# Designing a minibinder for a MIP18 family-like protein

Our target is a MIP18 family-like domain-containing protein from the Bacteroidota/Chlorobiota group.

Target sequence: MERDFLRDGREADDLSELEDGMVQVMRTIYDPEIPVPIWDLGLIYGWTIEDAPEADGKDVTVKMTLTAPNCPAAETLPAEVEQGVNALEGVAHAKIDLVFVPSYSMEMLSDEARLTLGFM

Starting binder: SPEEARRARQASLRQELAARMKAIKAEGPSPEELERRSRETAAGMEDAFREAGVSPSTLEFLFEVYLHELLQ

This is the structural model for those sequences.
């Protein structure tokens, strides 16, 4: 199973229980300097979820980015996402695919993020 | 707590930057003048942001968000 939030948007009515849990994890993880969950920053580009070949549960790969390639969060956020997803029930293994293509754009911010940052 | 105070200072600085950029926009500058004057404003606040725990790269991100919203 594959999700591409750059193409399909992040408002999906058909998320599985595991996917709902993943979103909830991502809503608890914050950039260290930006007081907005990484989900609302638009840092999560998508994921793949497949049956683990040698264990019970799912292998999850999360494709994500950072607000800039050299930001202070470069080691912290991927590790937090990996740990949070790996702790979900039904996950055998989680890994992060950190990418910088396409480049992060502020158009990826949710309305909630814009409100929290104090502009709207 | 010290962490709550730090976050409050960061929020205050973000609000001040946004308010200053909105005030420039209200004067009716060209898009190029809006960006130039807003960038000067953000540059003048860099030390305050850094002392509050906000890196220059994060300040640039905030500036780009606010500028994008004003150019809509």
């Amino acid at each position: 199973m594959e999700r591409d939030f750059l193409r399909d948007g992040r408002e999906a009515d058909d998320l599985s229980e595991l996917e709902d849990g993943m979103v909830q994890v991502m809503r608890t993880i914050y950039d260290p300097e930006i007081p907005v969950p990484i989900w609302d920053l638009g840092l999560i580009y998508g994921w793949t979820i497949e049956d683990a070949p040698e264990a019970d549960g799912k292998d999850v790969t999360v494709k994500m980015t950072l607000t800039a390639p050299n930001c202070p969060a470069a080691e912290t956020l991927p590790a937090e996402v990996e740990q949070g997803v790996n702790a979900l029930e039904g996950v055998a293994h989680a890994k992060i695919d950190l990418v910088f293509v396409p480049s992060y754009s502020m158009e990826m911010l949710s309305d909630e993020a814009r409100l929290t940052l104090g502009f709207m | 707590s010290p962490e709550e105070a730090r976050r409050a200072r960061q929020a205050s600085l973000r609000q001040e930057l946004a308010a200053r950029m909105k005030a420039i926009k209200a004067e009716g500058p060209s898009p190029e003048e809006l960006e130039r004057r807003s960038r000067e404003t953000a540059a003048g606040m860099e030390d305050a942001f850094r002392e509050a725990g906000v890196s220059p790269s994060t300040l640039e991100f905030l500036f780009e968000v606010y500028l994008h919203e004003l150019l809509q």

Every structure and every effect on binding described here comes from computation, not from experiment.

## The third helix and the target's hydrophobic surface

Let's begin with Phe61Trp/Leu70Tyr, both in the binder's third helix. Phe61 rests against the target's Ile34, Thr67 and Tyr104, and Leu70 against its Phe119. Predicted binding is weaker than for the starting design, which remains the incumbent, our best so far. Tryptophan reaches further, adding the target's Leu41, Leu109 and Leu117, but Tyr70 finds no lasting partner, and the binder's Ala18 and Lys22 lose Phe119. Those losses may outweigh the gains, though we cannot separate the two substitutions.

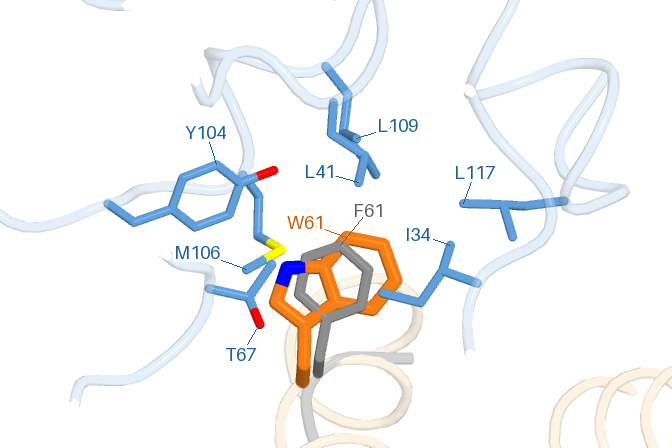
Phe61Trp, with the old side chain in gray, the new one in orange, and target residues including Ile34, Thr67 and Tyr104 in blue. These views use one predicted model apiece and draw its polar contacts as dashes; the text counts only contacts that most of the models share.

Next is Tyr66Ala, in the same helix. The tyrosine hydrogen-bonds to the backbone of the target's Leu117 and leans on Phe119. With alanine, predicted binding is stronger, and this design becomes the incumbent. The hydrogen bond is gone, but the Phe119 contact survives. Perhaps the large ring cost more in crowding than its bond repaid.

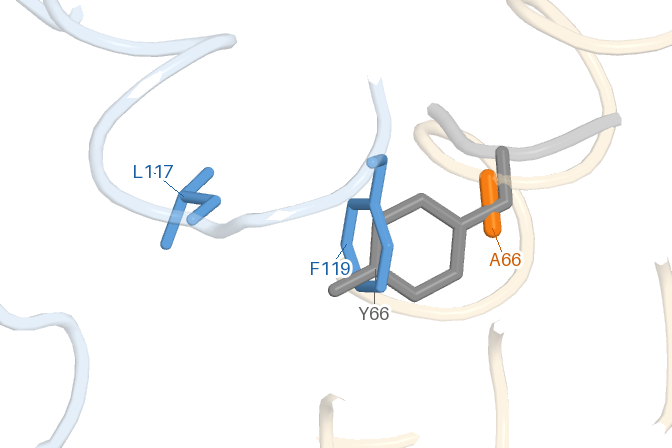
Tyr66Ala beside the target's Leu117 and Phe119.

Now consider Leu62Glu. This third-helix leucine only grazes the target's Leu117 and Phe119. Predicted binding is much weaker, and the binder can no longer be placed reliably. We have no new contacts to read, but burying a carboxylate among hydrophobic groups is costly, and that is a likely cause.

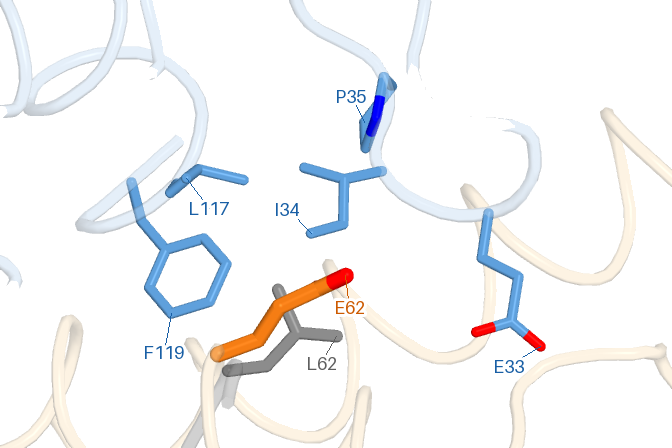
Leu62Glu, with the target's Ile34, Pro35, Leu117 and Phe119.

One residue back, we have Phe61Asp. In the incumbent, the ring sits among the target's Ile34, Leu41, Thr67, Tyr104, Met106 and Leu109. This design is far weaker in predicted binding, again without a trustworthy arrangement of the chains. Aspartate presumably leaves much of that greasy pocket empty while bringing in an unpaired charge.

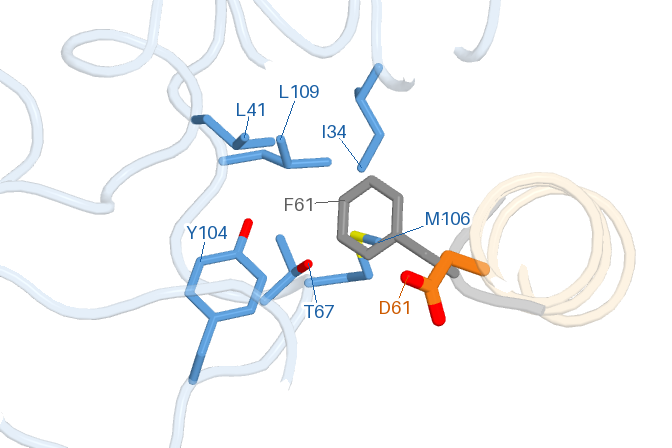
Phe61Asp among the target's Ile34, Leu41, Thr67, Tyr104, Met106 and Leu109.

## Around the rim of the interface

Moving to the binder's first helix, we come to Lys22Met, where the lysine just brushes the target's Phe119. Predicted binding is essentially unchanged, so we keep the incumbent. Methionine makes no persistent contact, while the binder's Val65 picks up the target's Leu117. An oilier side chain seems to offer little when it has nothing to rest on.

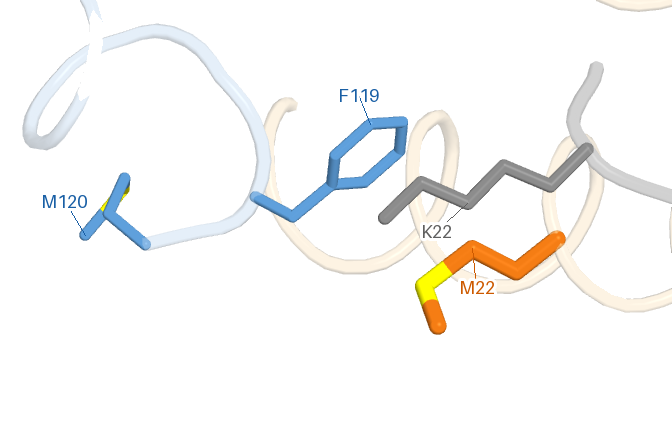
Lys22Met near the target's Phe119 and Met120.

Ser55Tyr takes us to the loop before the third helix. Serine hydrogen-bonds to the target's Glu33 through both its backbone and its side chain. Here predicted binding weakens. Tyrosine keeps the backbone bond and lies against the target's Glu33 and Pro72, but the side-chain bond disappears, as does the contact between the binder's Ala18 and the target's Phe119. A short hydroxyl probably serves this carboxylate better than one at the end of a ring.

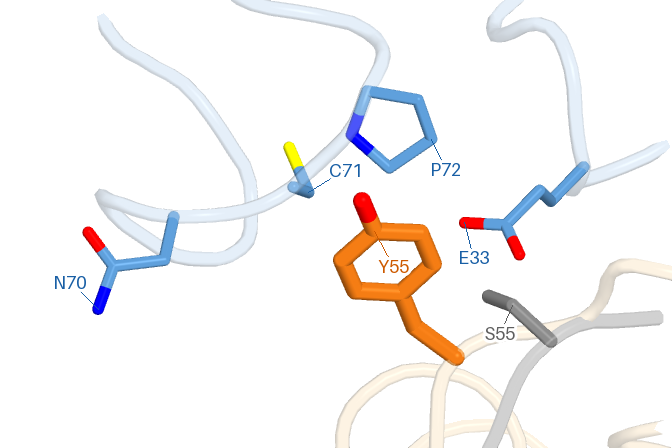
Ser55Tyr, with the target's Glu33, Asn70, Cys71 and Pro72.

Back on the third helix, His68Leu replaces a histidine that touches the target's Met106. Predicted binding stays about level, and histidine is retained. Leucine only skims the target's Met106 and Arg114, while the binder's Glu64 gains Met106 and its Glu69 gains Met120. These small exchanges may simply cancel.

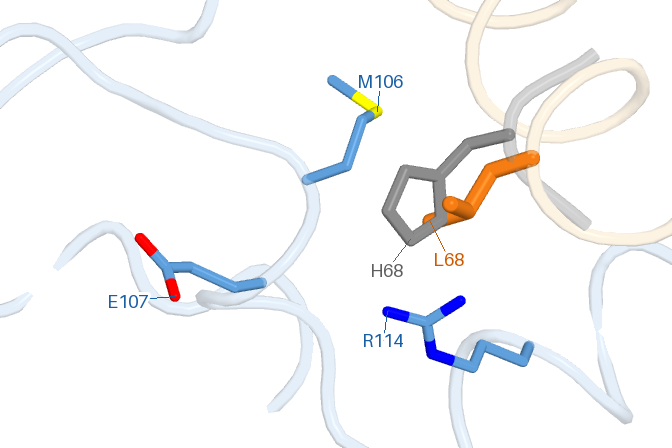
His68Leu near the target's Met106, Glu107 and Arg114.

## From the target's tail to its Glu33 loop

We return to the leucine lying lightly against the target's Leu117 and Phe119, this time with Leu62Arg. Predicted binding is far weaker, and no dependable complex emerges. Since both charges fare badly, the trouble is probably charge itself in a hydrophobic spot. Notice that a residue with only faint contacts can still be hard to replace.

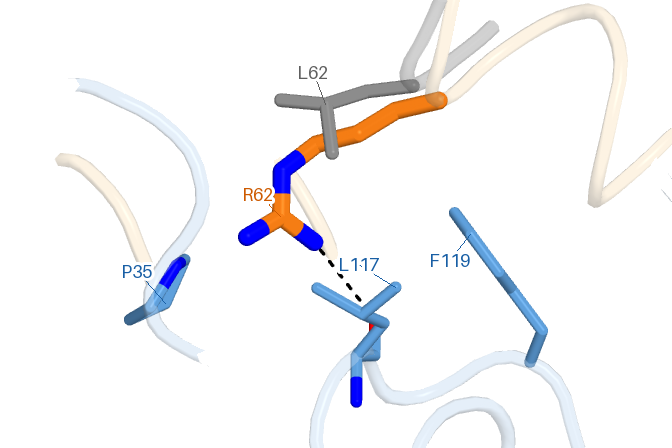
Leu62Arg, with the target's Pro35, Leu117 and Phe119.

Gln10Arg/Val65Tyr changes two helices at once. Gln10, in the first, is just within reach of the target's Glu33; Val65, in the third, meets its Met106, Leu109 and Phe119. The pair gives stronger predicted binding, and both substitutions enter the incumbent.

Arg10 only grazes the target's Pro32 and Glu33. Tyr65 keeps Met106 and Leu109, trades Phe119 for Leu117, Gly118 and Met120, and hydrogen-bonds to the Gly118 backbone. The binder's Arg14, Leu17 and Ala18 also gain Met120. A ring with a polar tip plausibly suits the mix of hydrocarbon and exposed backbone in the target's C-terminal tail, but neither substitution is tested alone, so the credit stays with the pair.

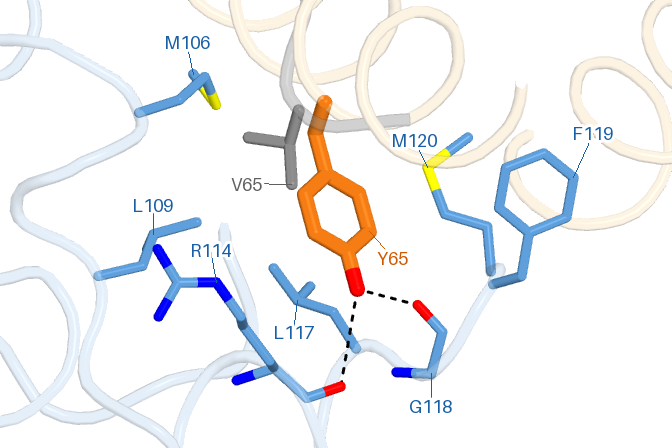
Val65Tyr among the target's Met106, Leu109, Leu117, Gly118 and Met120.

What about Thr58Met, early in the third helix? Threonine hydrogen-bonds to the target's Glu33 and nestles against both it and Ile34. The design comes out much weaker in predicted binding. Methionine touches both residues and reaches the target's Thr67, but makes no hydrogen bond, and the binder's Ser55 loses the target's Pro72. Extra nonpolar contact apparently cannot replace a well-placed hydroxyl.

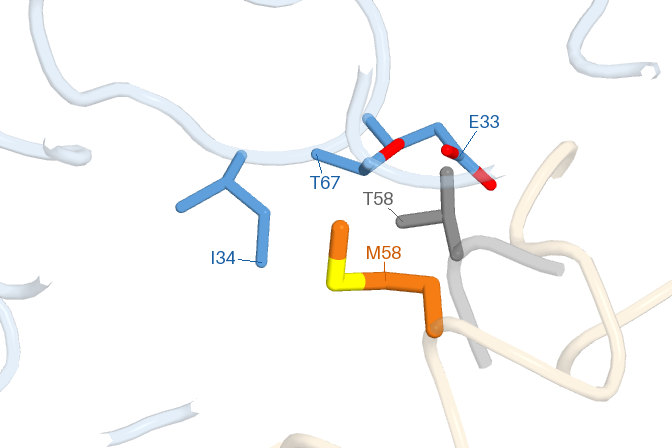
Thr58Met beside the target's Glu33, Ile34 and Thr67.

Ala11Leu alters a first-helix residue with no regular partner on the target. There is little change in predicted binding, and alanine stays. Leucine finds no partner either, which may explain the indifference. Elsewhere, the binder's Glu64 gains the target's Met106, Arg14 loses Pro35 and Met120, and Thr58 loses Ile34, so contacts can come and go without much effect.

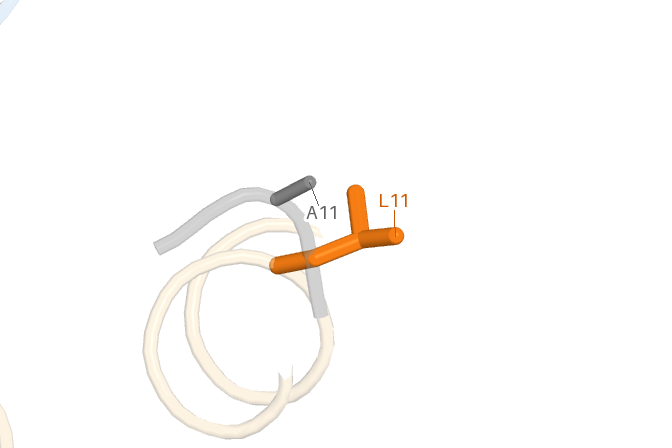
Ala11Leu, with no target residue near enough to be drawn.

With Phe61Glu we revisit the ring in the pocket, whose contacts now include the target's Leu117 alongside Ile34, Tyr104 and their neighbours. Predicted binding is far weaker, and the binder's position becomes uncertain. Glutamate is longer than aspartate but fares similarly, suggesting that extra reach cannot make a carboxylate welcome here.

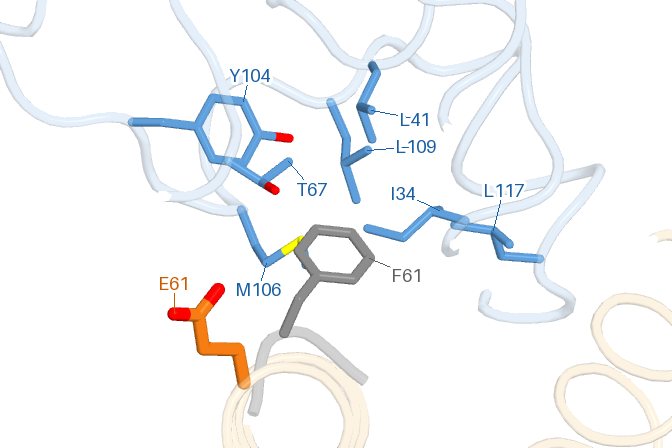
Phe61Glu among target residues including Ile34, Leu41, Tyr104, Met106 and Leu117.

Lys22Met comes up again, in an incumbent whose lysine now rests fully against the target's Phe119. Predicted binding holds about steady, and lysine remains. Methionine makes the same contact, probably because its chain can do what the hydrocarbon stem of lysine does.

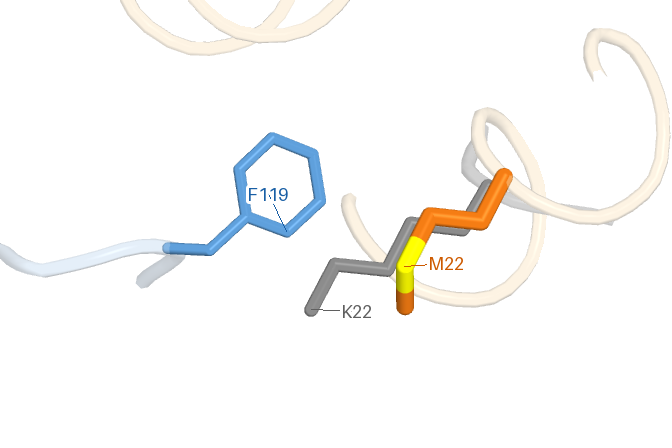
Lys22Met next to the target's Phe119.

Now take Glu64Asn/Leu70Tyr, both on the third helix. Glu64 has a glancing contact with the target's Met106, and Leu70 lies on Phe119. Together they make predicted binding much weaker. Asn64 still skims Met106, and Tyr70 keeps Phe119 and even hydrogen-bonds to its backbone. However, the binder's Arg14, Leu17 and Ala18 all lose the target's Met120. The tyrosine may displace the tail, or asparagine, a poor helix former, may unsettle the binder; this design cannot tell us which.

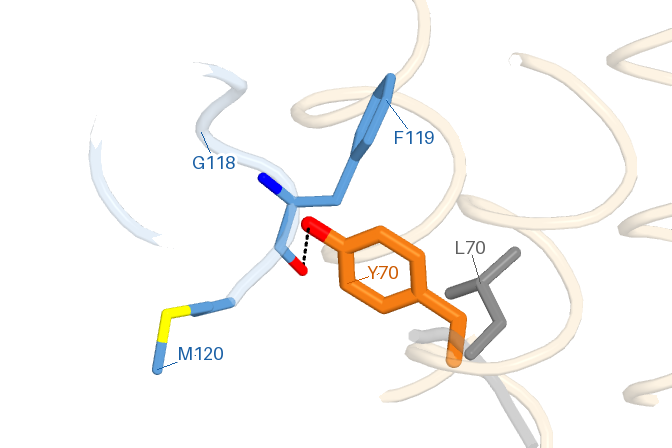
Leu70Tyr beside the target's Gly118, Phe119 and Met120.

Thr58His again replaces the threonine that bonds to the target's Glu33 and touches Ile34. Once more, predicted binding is far weaker. Histidine stays against Glu33 but bonds to its backbone instead, and leaves Ile34, while the binder's Arg14 loses the target's Pro35 and Met120. Taken with methionine, this suggests the site needs a compact side chain that can bond to the carboxylate itself.

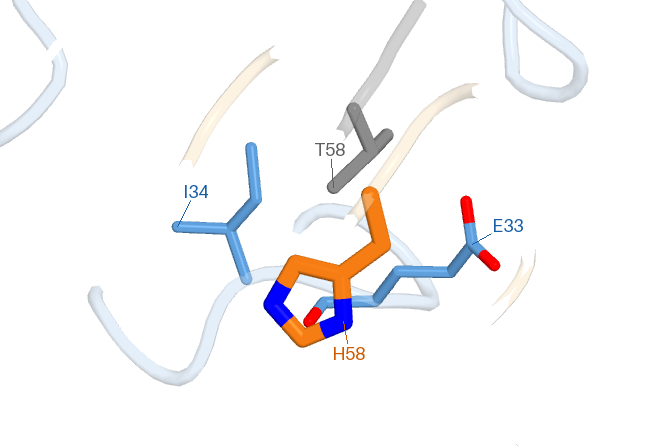
Thr58His, with the target's Glu33 and Ile34.

Leu70Phe changes only the leucine resting on the target's Phe119. The result is weaker predicted binding. The new ring hardly meets Phe119, which gains the binder's Leu17 and Leu62 as partners, and Tyr65 picks up the target's Arg114. The first helix again loses its contacts with the target's Met120. Every design with an aromatic residue at position 70 has lost ground, so a ring here may disturb how the tail sits.

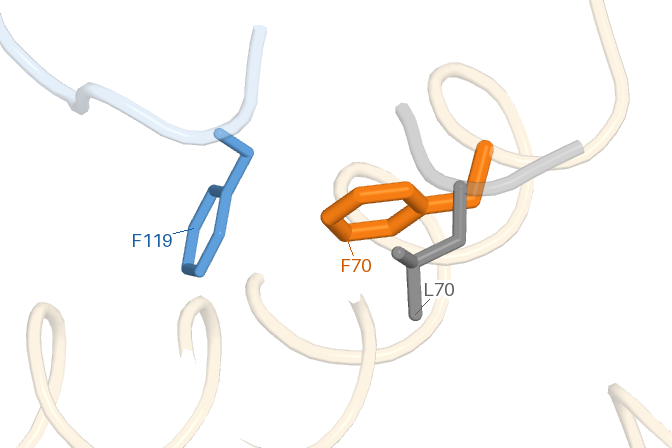
Leu70Phe near the target's Phe119.

## The binder's helices against Pro35, Leu117 and Phe119

In the first helix, Arg14Trp replaces an arginine lying against the target's Pro35 and Met120. Predicted binding grows stronger, and we have a new incumbent. Tryptophan spans the target's Pro35 and Leu117, and the binder shifts its position. Its Arg7 now meets the target's Tyr30, and Arg10 lies along Glu33 and bonds to that residue's backbone. Meanwhile Leu17 and Ala18 give up the target's Met120, and Ser55 gives up Pro72, so those contacts are evidently not essential. The broad indole likely suits proline and leucine better than arginine does, although the rearrangement may contribute too.

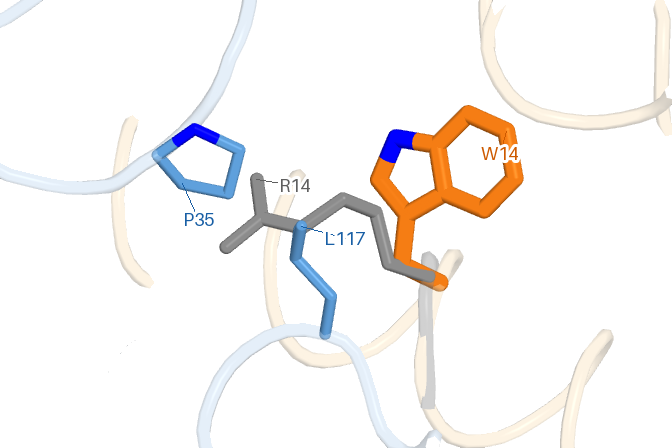
Arg14Trp by the target's Pro35 and Leu117, with the old binder superimposed on the new arrangement.

Then there is Glu69Leu, late in the third helix. This glutamate formed a salt bridge with the target's Arg114 in the starting design, but now makes only marginal contact with it. Leucine gives stronger predicted binding and is carried forward. It settles against the target's Phe119, while the binder's Leu62 gains Leu117 and its Lys22 bonds to the Met120 backbone. A largely idle charge seems to have been exchanged for useful hydrophobic contact.

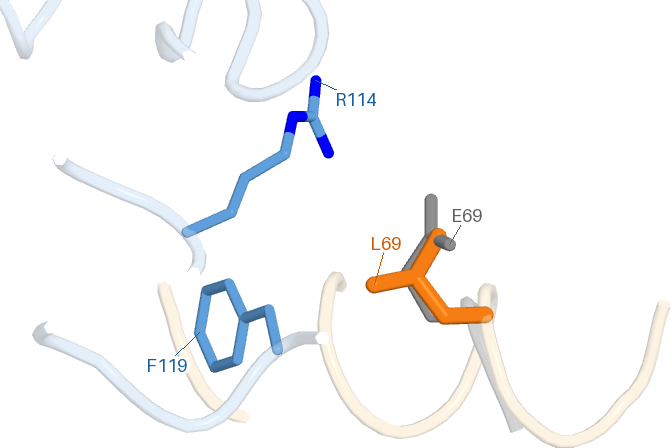
Glu69Leu, with the target's Arg114 and Phe119.

Consider the neighbouring pair Phe61Trp/Leu62Ser. Phe61 now contacts the target's Tyr104 and Met106, and Leu62 is enclosed by its Ile34, Met106, Leu117 and Phe119. Predicted binding is much weaker, and the incumbent stands. Tryptophan keeps the ring's partners and adds the target's Thr67, but serine only brushes Met106 and Phe119. A cavity left by the leucine would fit our earlier results, though tryptophan, present in two weaker designs and never tested alone, may share the blame.

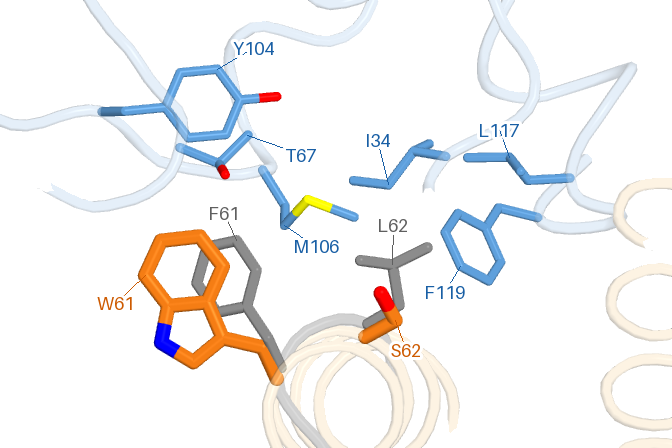
Phe61Trp/Leu62Ser among the target's Ile34, Thr67, Tyr104, Met106, Leu117 and Phe119.

## What the target asks of a binder

The best design overall carries Gln10Arg/Arg14Trp/Val65Tyr/Tyr66Ala/Glu69Leu. Its predicted binding is far stronger than at the start, and its interface is modelled with confidence.

Final binder: SPEEARRARRASLWQELAARMKAIKAEGPSPEELERRSRETAAGMEDAFREAGVSPSTLEFLFEYALHLLLQ

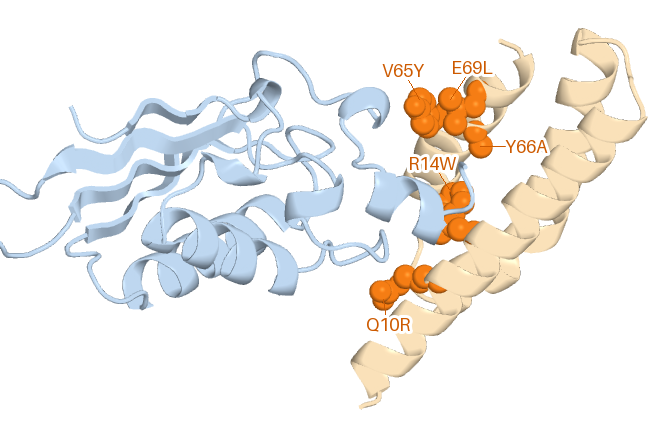
The whole final complex, with the target in pale blue, the binder in pale orange, and side chains that differ from the start as orange spheres.

So what do the predictions favor? At the centre, they favor hydrophobic side chains: the binder's Phe61 against the target's Tyr104 and Met106, and Leu62 against its Ile34, Met106, Leu117 and Phe119. Beside these, they favor small hydroxyl-bearing residues, Ser55 and Thr58, hydrogen-bonded to the target's Glu33.

On the first helix, they favor a broad aromatic, Trp14, across the target's Pro35 and Leu117. Around the target's Phe119, they favor a small Ala66 and an aliphatic Leu69. Tyr65, introduced together with Arg10, ends up spanning the target's Met106, Leu109 and Phe119 and hydrogen-bonding to its Arg114, while Arg10 bonds to the backbone of the target's Pro32.

The binder's positions 11, 22 and 68 appear tolerant of the swaps tried. What the predictions advise against is charge at 61 or 62, bulk in place of the hydroxyls at 55 and 58, tyrosine at 66, and aromatic rings at 70.